# Designing a nanobody against a transposase IS200-like domain-containing protein

Target sequence: MPGPLHFSRRNLPHFRLDGASYFITWRLHPTQKELSETERDGVVAILRRFEGHRYRLHGYVVMNDHVHVMVEAVEPWRLHQILHSWKSFSAYTLQRRYGRLGSVWQDESFDRVIRDEAEYAEKRTYILNNPAKRWPNMAGYPWVWAVGE

Starting nanobody, numbered sequentially along the chain: EVQLQASGGGLVQAGGSLRLSCAASGRTRDVVESAWFRQAPGKEREFVTAIQLVVDFTSYTDSVKGRFTISRDNAKNTVYLEMNSLKPEDTAVYYCATRDLDSISPDYEVKDFDYWGQGTQVTVSS

Modelled complex:
């Protein structure tokens, strides 16, 4: 395990974590075929549905087989509720509209609190560059976004 | 606290048409799906059709496919059910229902829906 986030925030006055920001990853179940373009459209719509109400998005990318999100929960909503809702609603949508069978997402998800401005910038860059890293010759990947884009 | 007002039922001859309306009011922010259910005499309430409001797709029970169309008017916060080519077996009390994001599941069971309108009677005579 990486150490606890023992360097979190206490000496970083210019980075505010009042509504802690998280970097989250989850993946398609290994039995599932890759997400189609229209399925990625649906996942993006679901991620954005409650922006400004339950959470604030700082960035996301919906890849062919996994999702990364930078997000800040808005009280009284907690991160695990937000993540559960995203995964369950998108799984329902993929099953009902696109005929997917069985578990859509892996049960496990990765999350990590963003501790400082340097980590925030690193994760933002990681999200924005993820498609080019995977598909170096692709231009104009639609299913990626971050604040300031 | 979502309130649903269903209307548009009536008596119609076989082969005829009706349009049902379901107007929603109150705290509708969390609503992500609207549906119609029906209950024929002596039977349990059963799923007819649904429209998902985020990704905008529709589902229909097999017996109504091609004859019924669910639609919505976001400006009026209203969902419609256009029923064409009506048959005597479509006779039932029709109920509109909604569910919030946190109640979404793969199933269209009565227990999976959070808010219900009053029923409106549809009677199809031969």
């Amino acid at each position: 395990m990486p150490g606890p986030l023992h360097f979190s925030r206490r000496n970083l006055p210019h980075f505010r974590l009042d509504g802690a920001s998280y970097f989250i990853t989850w993946r398609l179940h290994p039995t599932q075929k890759e997400l189609s373009e229209t399925e990625r459209d649906g996942v993006v719509a679901i991620l954005r549905r409650f922006e400004g109400h339950r959470y604030r998005l700082h960035g996301y990318v919906v890849m062919n087989d996994h999702v990364h999100v930078m997000v800040e929960a808005v009280e009284p909503w907690r991160l695990h509720q937000i993540l559960h809702s995203w995964k369950s609603f998108s799984a329902y949508t993929l099953q009902r509209r696109y005929g997917r069978l069985g578990s859509v997402w892996q049960d496990e998800s990765f999350d990590r609190v963003i501790r400082d401005e340097a980590e925030y910038a690193e994760k933002r860059t990681y999200i924005l560059n993820n498609p080019a890293k995977r598909w170096p010759n692709m231009a104009g990947y639609p299913w990626v976004w971050a604040v300031g884009e | 606290e979502v309130q649903l007002q269903a209307s548009g039922g009536g008596l119609v001859q076989a082969g005829g048409s009706l349009r049902l309306s379901c107007a929603a009011s109150g705290r509708t922010r969390d609503v992500v799906e609207s549906a119609w259910f029906r209950q024929a005499p002596g039977k349990e309430r059963e799923f007819v059709t649904a429209i998902q409001l985020v990704v905008d797709f529709t589902s229909y029970t097999d017996s109504v496919k091609g004859r019924f169309t669910i639609s919505r008017d976001n400006a009026k916060n209203t969902v419609y059910l256009e029923m064409n080519s009506l048959k005597p077996e479509d006779t039932a009390v029709y109920y509109c229902a909604t569910r919030d994001l946190d109640s979404i599941s793969p199933d269209y069971e009565v227990k999976d829906f959070d808010y219900w309108g009053q029923g409106t009677q549809v009677t199809v005579s031969s």

Every structure and binding effect described here is computed, not measured.

## Around target Y92 and R54

With the starting nanobody as the baseline, what does R99E+Y108T do?

Result: Predicted affinity falls sharply. Binder R99 and Y108 both hydrogen-bond to target Y92, and Y108 also bonds to and rests against target R96. The mutant has no reliable docked position, and neither swap can be blamed alone.

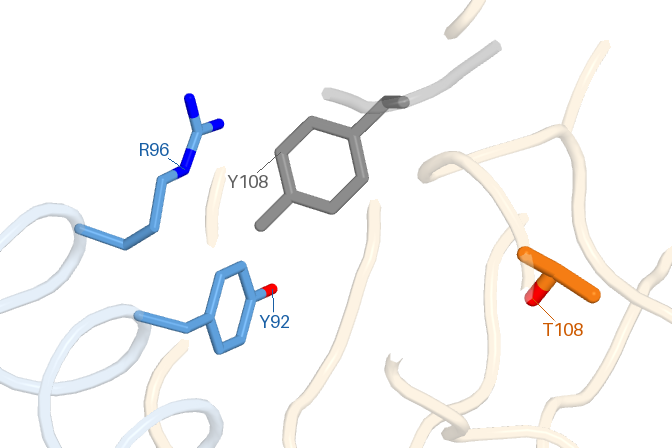
Y108T overlaid on the earlier pose, with the old side chain gray, the new one orange, and target Y92 and R96 blue. Throughout, dashed lines are the polar contacts of just the one model drawn; the discussion ignores those that don't recur across predictions.

What about R99N alone?

Result: Predicted binding is weaker. The hydrogen bond to target Y92 disappears, binder N99 finds no lasting partner, and the nanobody docks differently. Asparagine is probably too short to match arginine's reach.

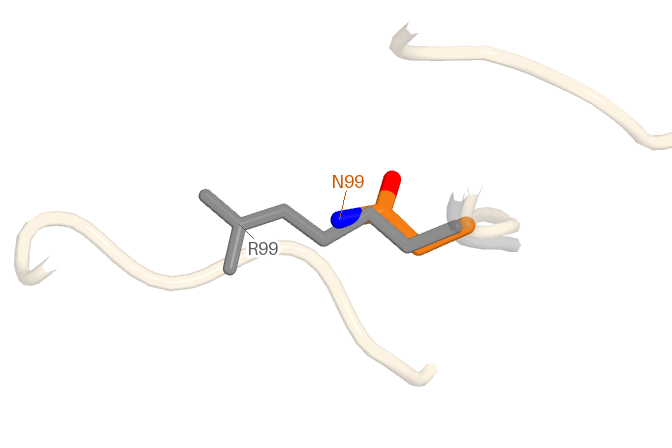
R99N, with the old binder overlaid on the new pose.

How does D102E fare?

Result: It comes out ahead in the prediction and becomes the baseline. Either acid forms a salt bridge with target R54, while binder F57 gains contact with target T93. Glutamate's extra carbon may let the charges pair more comfortably.

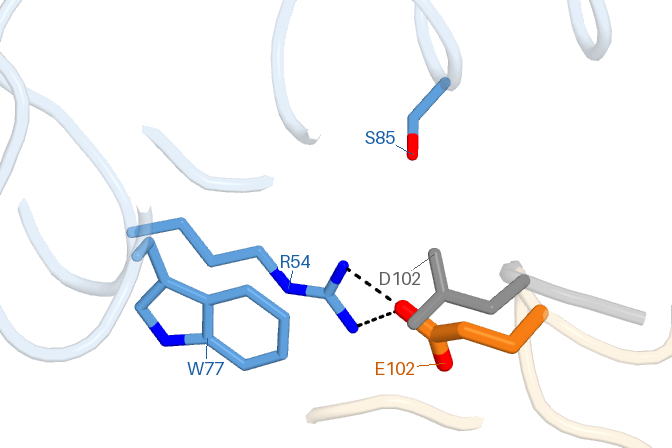
D102E beside target R54, W77 and S85.

## CDR2 and the helix bearing target T93

What follows from E33M+Q52L?

Result: Predicted binding is much weaker. In the baseline, binder E33 hydrogen-bonds to target Y92, and binder Q52 bonds to target T93 while lying against F89. The hydrophobic replacements are ill suited to those bonds, which may explain why no convincing pose emerges.

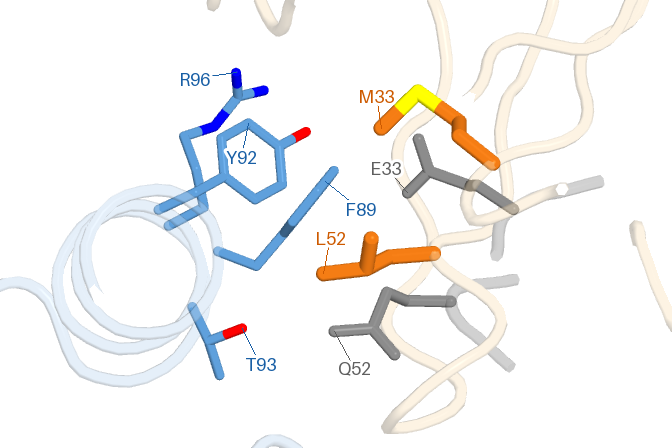
E33M+Q52L near target F89, Y92, T93 and R96.

Does the hydroxyl added by F57Y matter?

Result: The mutant ranks far worse. Binder F57 lies against target T93, R96 and R97, whereas the tyrosine meets target H80 in a different pose. The original site may not accommodate the hydroxyl.

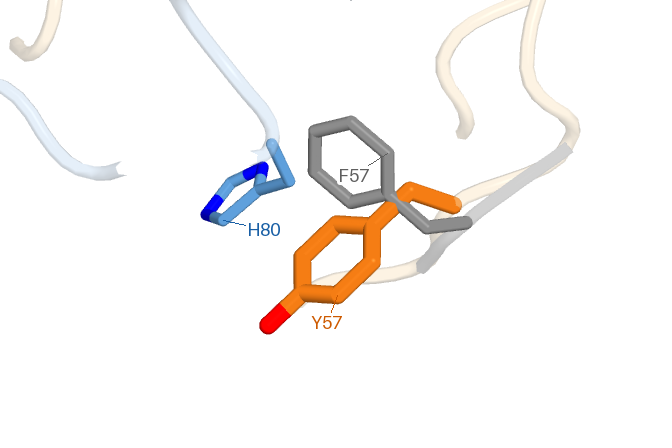
F57Y near target H80, with the old binder overlaid on the new pose.

What happens with Q52V?

Result: Predicted affinity falls steeply. Valine still touches target F89 but cannot hydrogen-bond to T93. Binder V32, V54 and V55 also lose contact with target F50, I46 and G42, respectively. The amide at binder position 52 seems to help seat the surrounding hydrophobic residues.

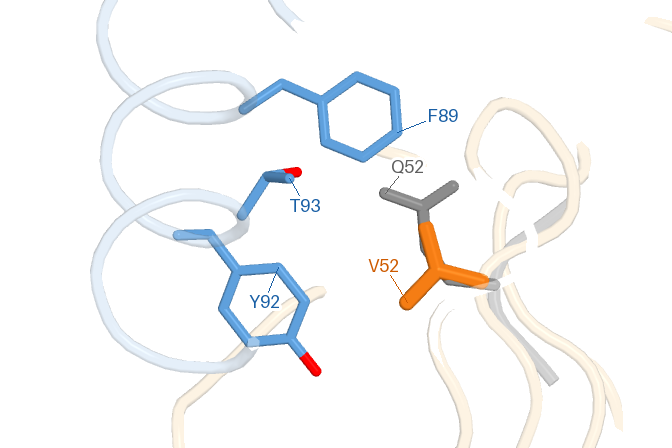
Q52V beside target F89, Y92 and T93.

## The target's aromatic patch and its charged rim

How does R29F+Y108R compare with the baseline?

Result: The pair is predicted to boost binding, and both swaps are kept. Binder F29 retains the backbone bond to target R49 and gives up a hydrogen bond to H53, but packs against both F50 and H53. Binder R108 hydrogen-bonds to target Y92 instead of R96, and stays against R96 despite their like charges. Binder D30 loses its bond to target H53, and binder F57 its contact with target T93. Aromatic packing may outweigh these costs, though neither swap is tested alone.

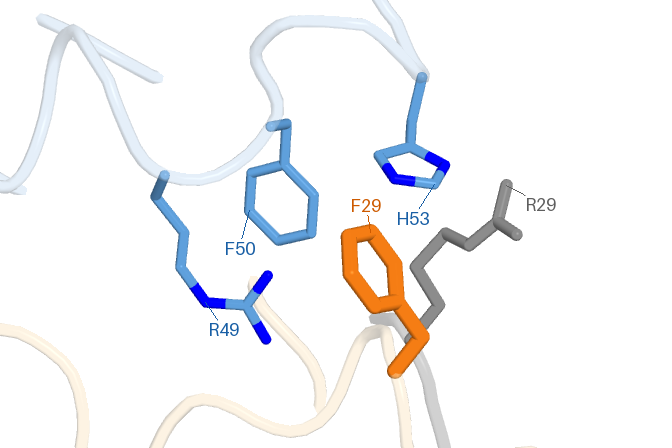
R29F beside target R49, F50 and H53.

What is the effect of V54Y+E102Y?

Result: The mutant falls far behind in the prediction and cannot be placed with confidence. Binder V54 nestles among target A45, I46, R49 and F89, where tyrosine may be too bulky. E102Y also removes the charge that pairs with target R54, so either swap could be responsible.

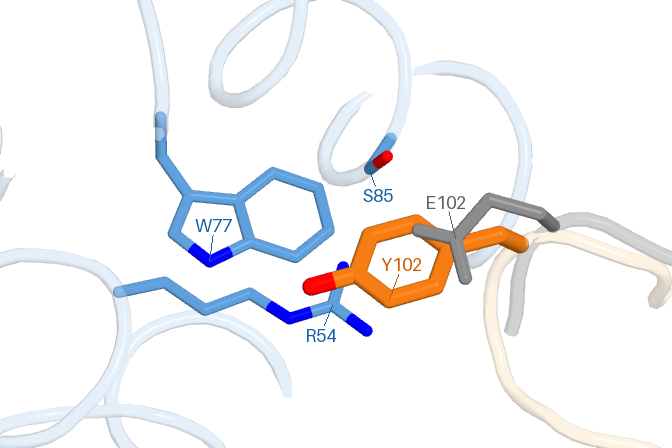
E102Y overlaid on the earlier pose, near target R54, W77 and S85.

Where does S103A+I104F rank?

Result: It ranks better and becomes the baseline. Binder F104 keeps isoleucine's contacts with target F89 and Y92 and adds S88. Binder A103 grazes target H84 and S85, where serine had no stable contact. Nearby, binder L101 gains a backbone bond to target S85, and binder D100 replaces E102 in the salt bridge with target R54. Together, the swaps appear to settle CDR3 more snugly against the helix.

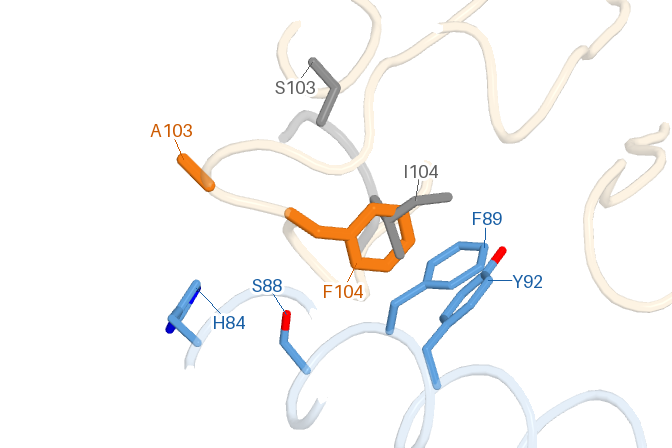
S103A+I104F beside target H84, S88, F89 and Y92.

What does F29Y+D100N do?

Result: Predicted affinity falls a long way. Binder Y29 preserves phenylalanine's contacts and adds a hydrogen bond to the backbone of target R49, but neutral N100 in the binder loses the salt bridge to target R54. That loss is the likelier cause, although the swaps are not separated.

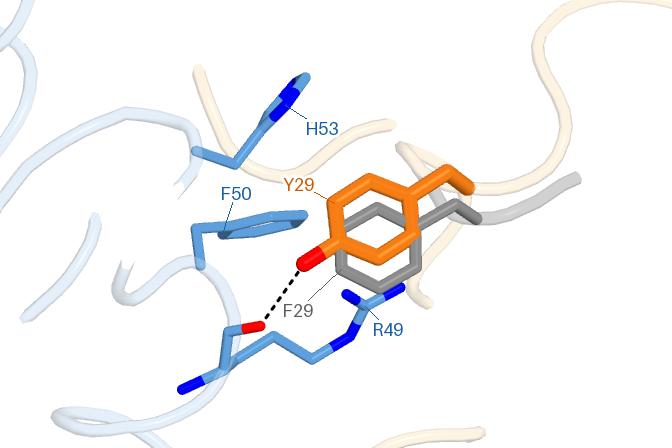
F29Y beside target R49, F50 and H53.

And D30K+L101Y?

Result: These swaps are predicted to diminish binding greatly, leaving no trustworthy pose. Lysine puts a positive charge where binder D30 pairs with target R54. Tyrosine brings a larger, more polar group where binder L101 fits against target F50, S85 and F89. Repulsion and crowding are both plausible.

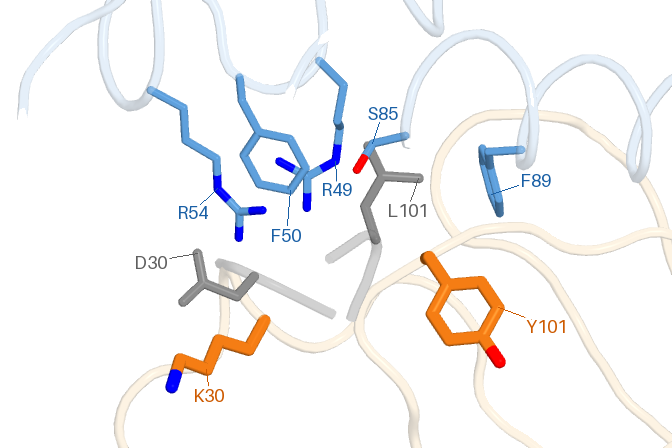
D30K+L101Y overlaid on the earlier pose, near target R49, F50, R54, S85 and F89.

## The helices bearing target G42 and S85

How does E102L+A103H fare?

Result: It ranks about the same, so the baseline stays. Leucine rests on target W77 just as glutamate does, and histidine only brushes target Q81 and H84. With binder D100 now pairing with target R54, the charge at binder position 102 appears dispensable.

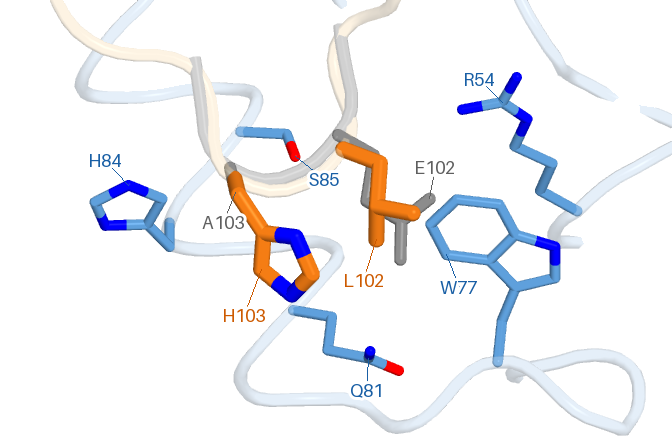
E102L+A103H near target R54, W77, Q81, H84 and S85.

What comes of V55T+L101E?

Result: Predicted binding is far weaker, and the docking is uncertain. Binder V55 normally touches target G42 and T93, while binder L101 covers target F50, S85 and F89. Burying a charge against those rings is probably costly, though the more polar threonine may contribute.

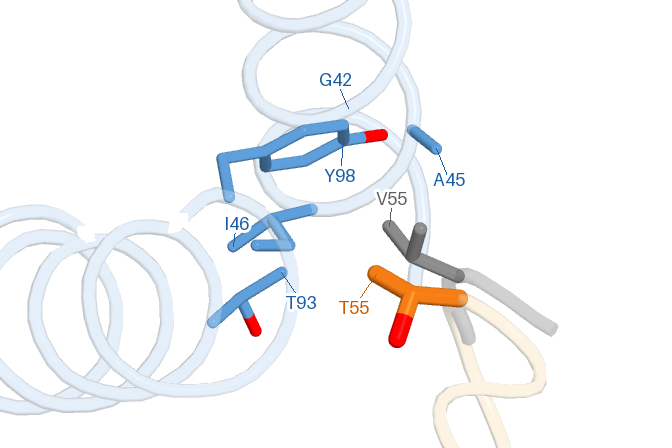
V55T among target G42, A45, I46, T93 and Y98.

Does V31I change the prediction?

Result: Predicted affinity holds roughly steady, and the swap is not kept. Either residue bonds to target R49 through its backbone, which may explain why the extra carbon matters little. A new contact between binder R108 and target Y92 brings no evident gain.

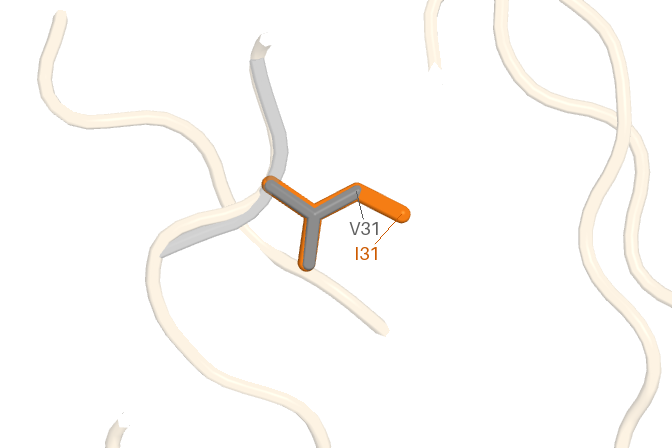
The V31I swap in the binder.

What about L101F+F104V?

Result: The mutant comes out far behind in the prediction. Binder F101 reaches target I46 and W86 as well as F50, S85 and F89, but lacks leucine's backbone bond to S85. Binder V104 loses target F89 and Y92 and merely skims S88. Wider contact at one position evidently does not guarantee a better interface.

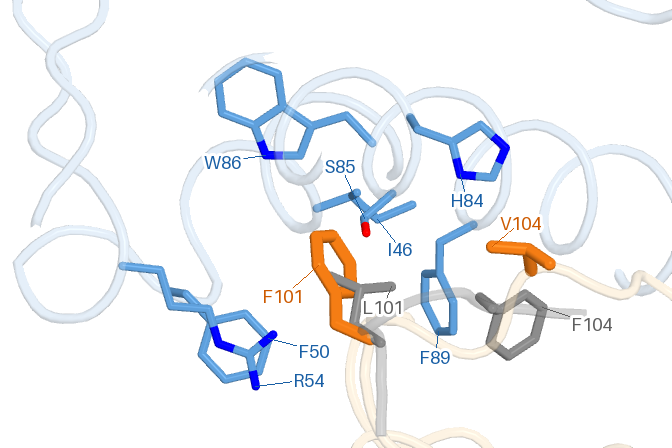
L101F+F104V among target I46, F50, R54, H84, S85, W86 and F89.

## Around target T93, R54 and Y92

What does Q52N do?

Result: Predicted affinity rises, and the swap joins the baseline. Asparagine keeps both the contact with target F89 and the hydrogen bond to T93. Binder E102 gains a hydrogen bond to target Q81, and binder R108 now lies against target Y92. Unlike valine, asparagine shortens the side chain while keeping the amide, perhaps allowing a closer fit.

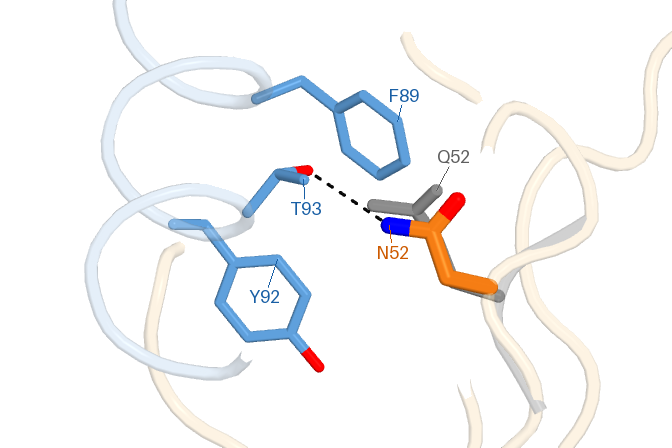
Q52N beside target F89, Y92 and T93.

How does D30P compare?

Result: It ranks worse. Proline trades the salt bridge with target R54 for contact with target F50, which binder F29 then loses. The missing charge or the stiffer loop could account for the drop.

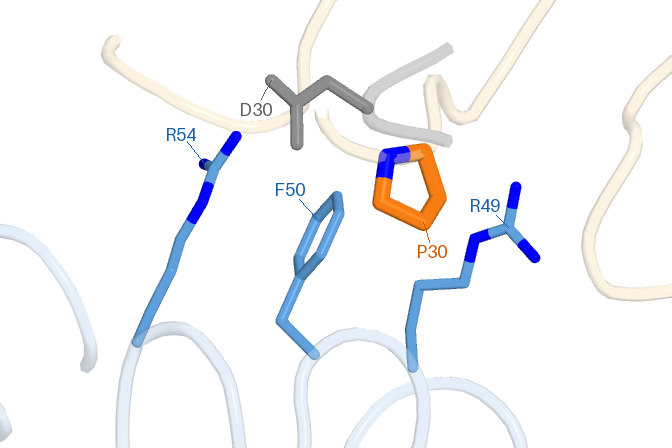
D30P near target R49, F50 and R54.

What happens with F104S+R108G?

Result: The pair is predicted to diminish binding. Binder S104 loses the backbone bond to target S88 and the packing against F89 and Y92. Binder G108 loses the bond to target Y92 and scarcely reaches it or R96. Bonds to target S85 and Q81 vanish too. New contacts from binder S59 and D107 to target R96, and from binder R99 to target Y92, may soften the loss.

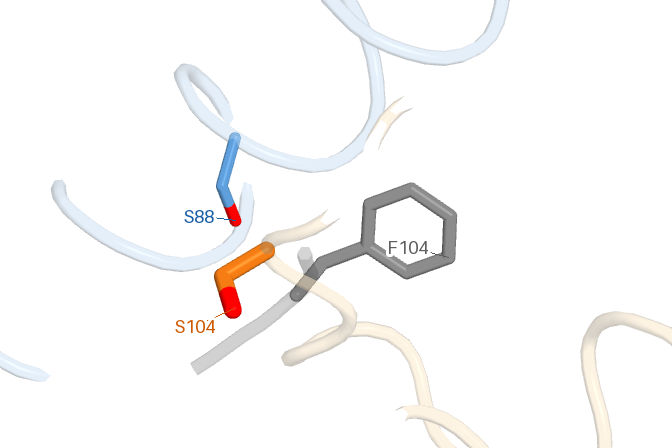
F104S near target S88, with the old binder overlaid on the new pose.

## The whole interface

The best design carries R29F+Q52N+D102E+S103A+I104F+Y108R. Its interface is modelled with confidence, and its predicted binding is far stronger than the starting nanobody's.

Final sequence: EVQLQASGGGLVQAGGSLRLSCAASGRTFDVVESAWFRQAPGKEREFVTAINLVVDFTSYTDSVKGRFTISRDNAKNTVYLEMNSLKPEDTAVYYCATRDLEAFSPDREVKDFDYWGQGTQVTVSS

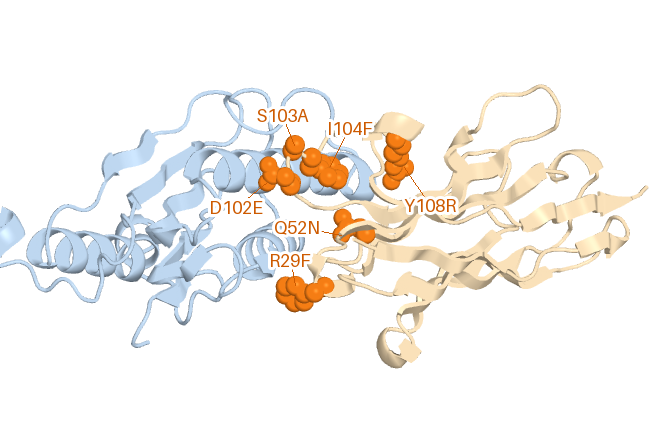
The final complex, with the target pale blue, the binder pale orange and the side chains that differ from the start as orange spheres.

The predictions favor well-fitted hydrophobic cover for target F50, F89 and Y92, supplied by binder F29, V32, V54, L101 and F104, with binder V55 and F57 extending it toward target T93 and R97.

Around that core, they favor acids at binder positions 30 and 100 facing target R54, a short amide at binder position 52 for target T93, and hydrogen bonds from binder E33, R99 and R108 to target Y92. Binder positions 31, 102 and 103 appear to allow some variation.

In the binder, they disfavor losing the amide at 52, shortening R99, adding a hydroxyl to F57 and removing the acid at 30. Paired swaps suggest, less firmly, avoiding bulk at 54, a neutral residue at 100, rings or charge at 101, and small side chains at 104.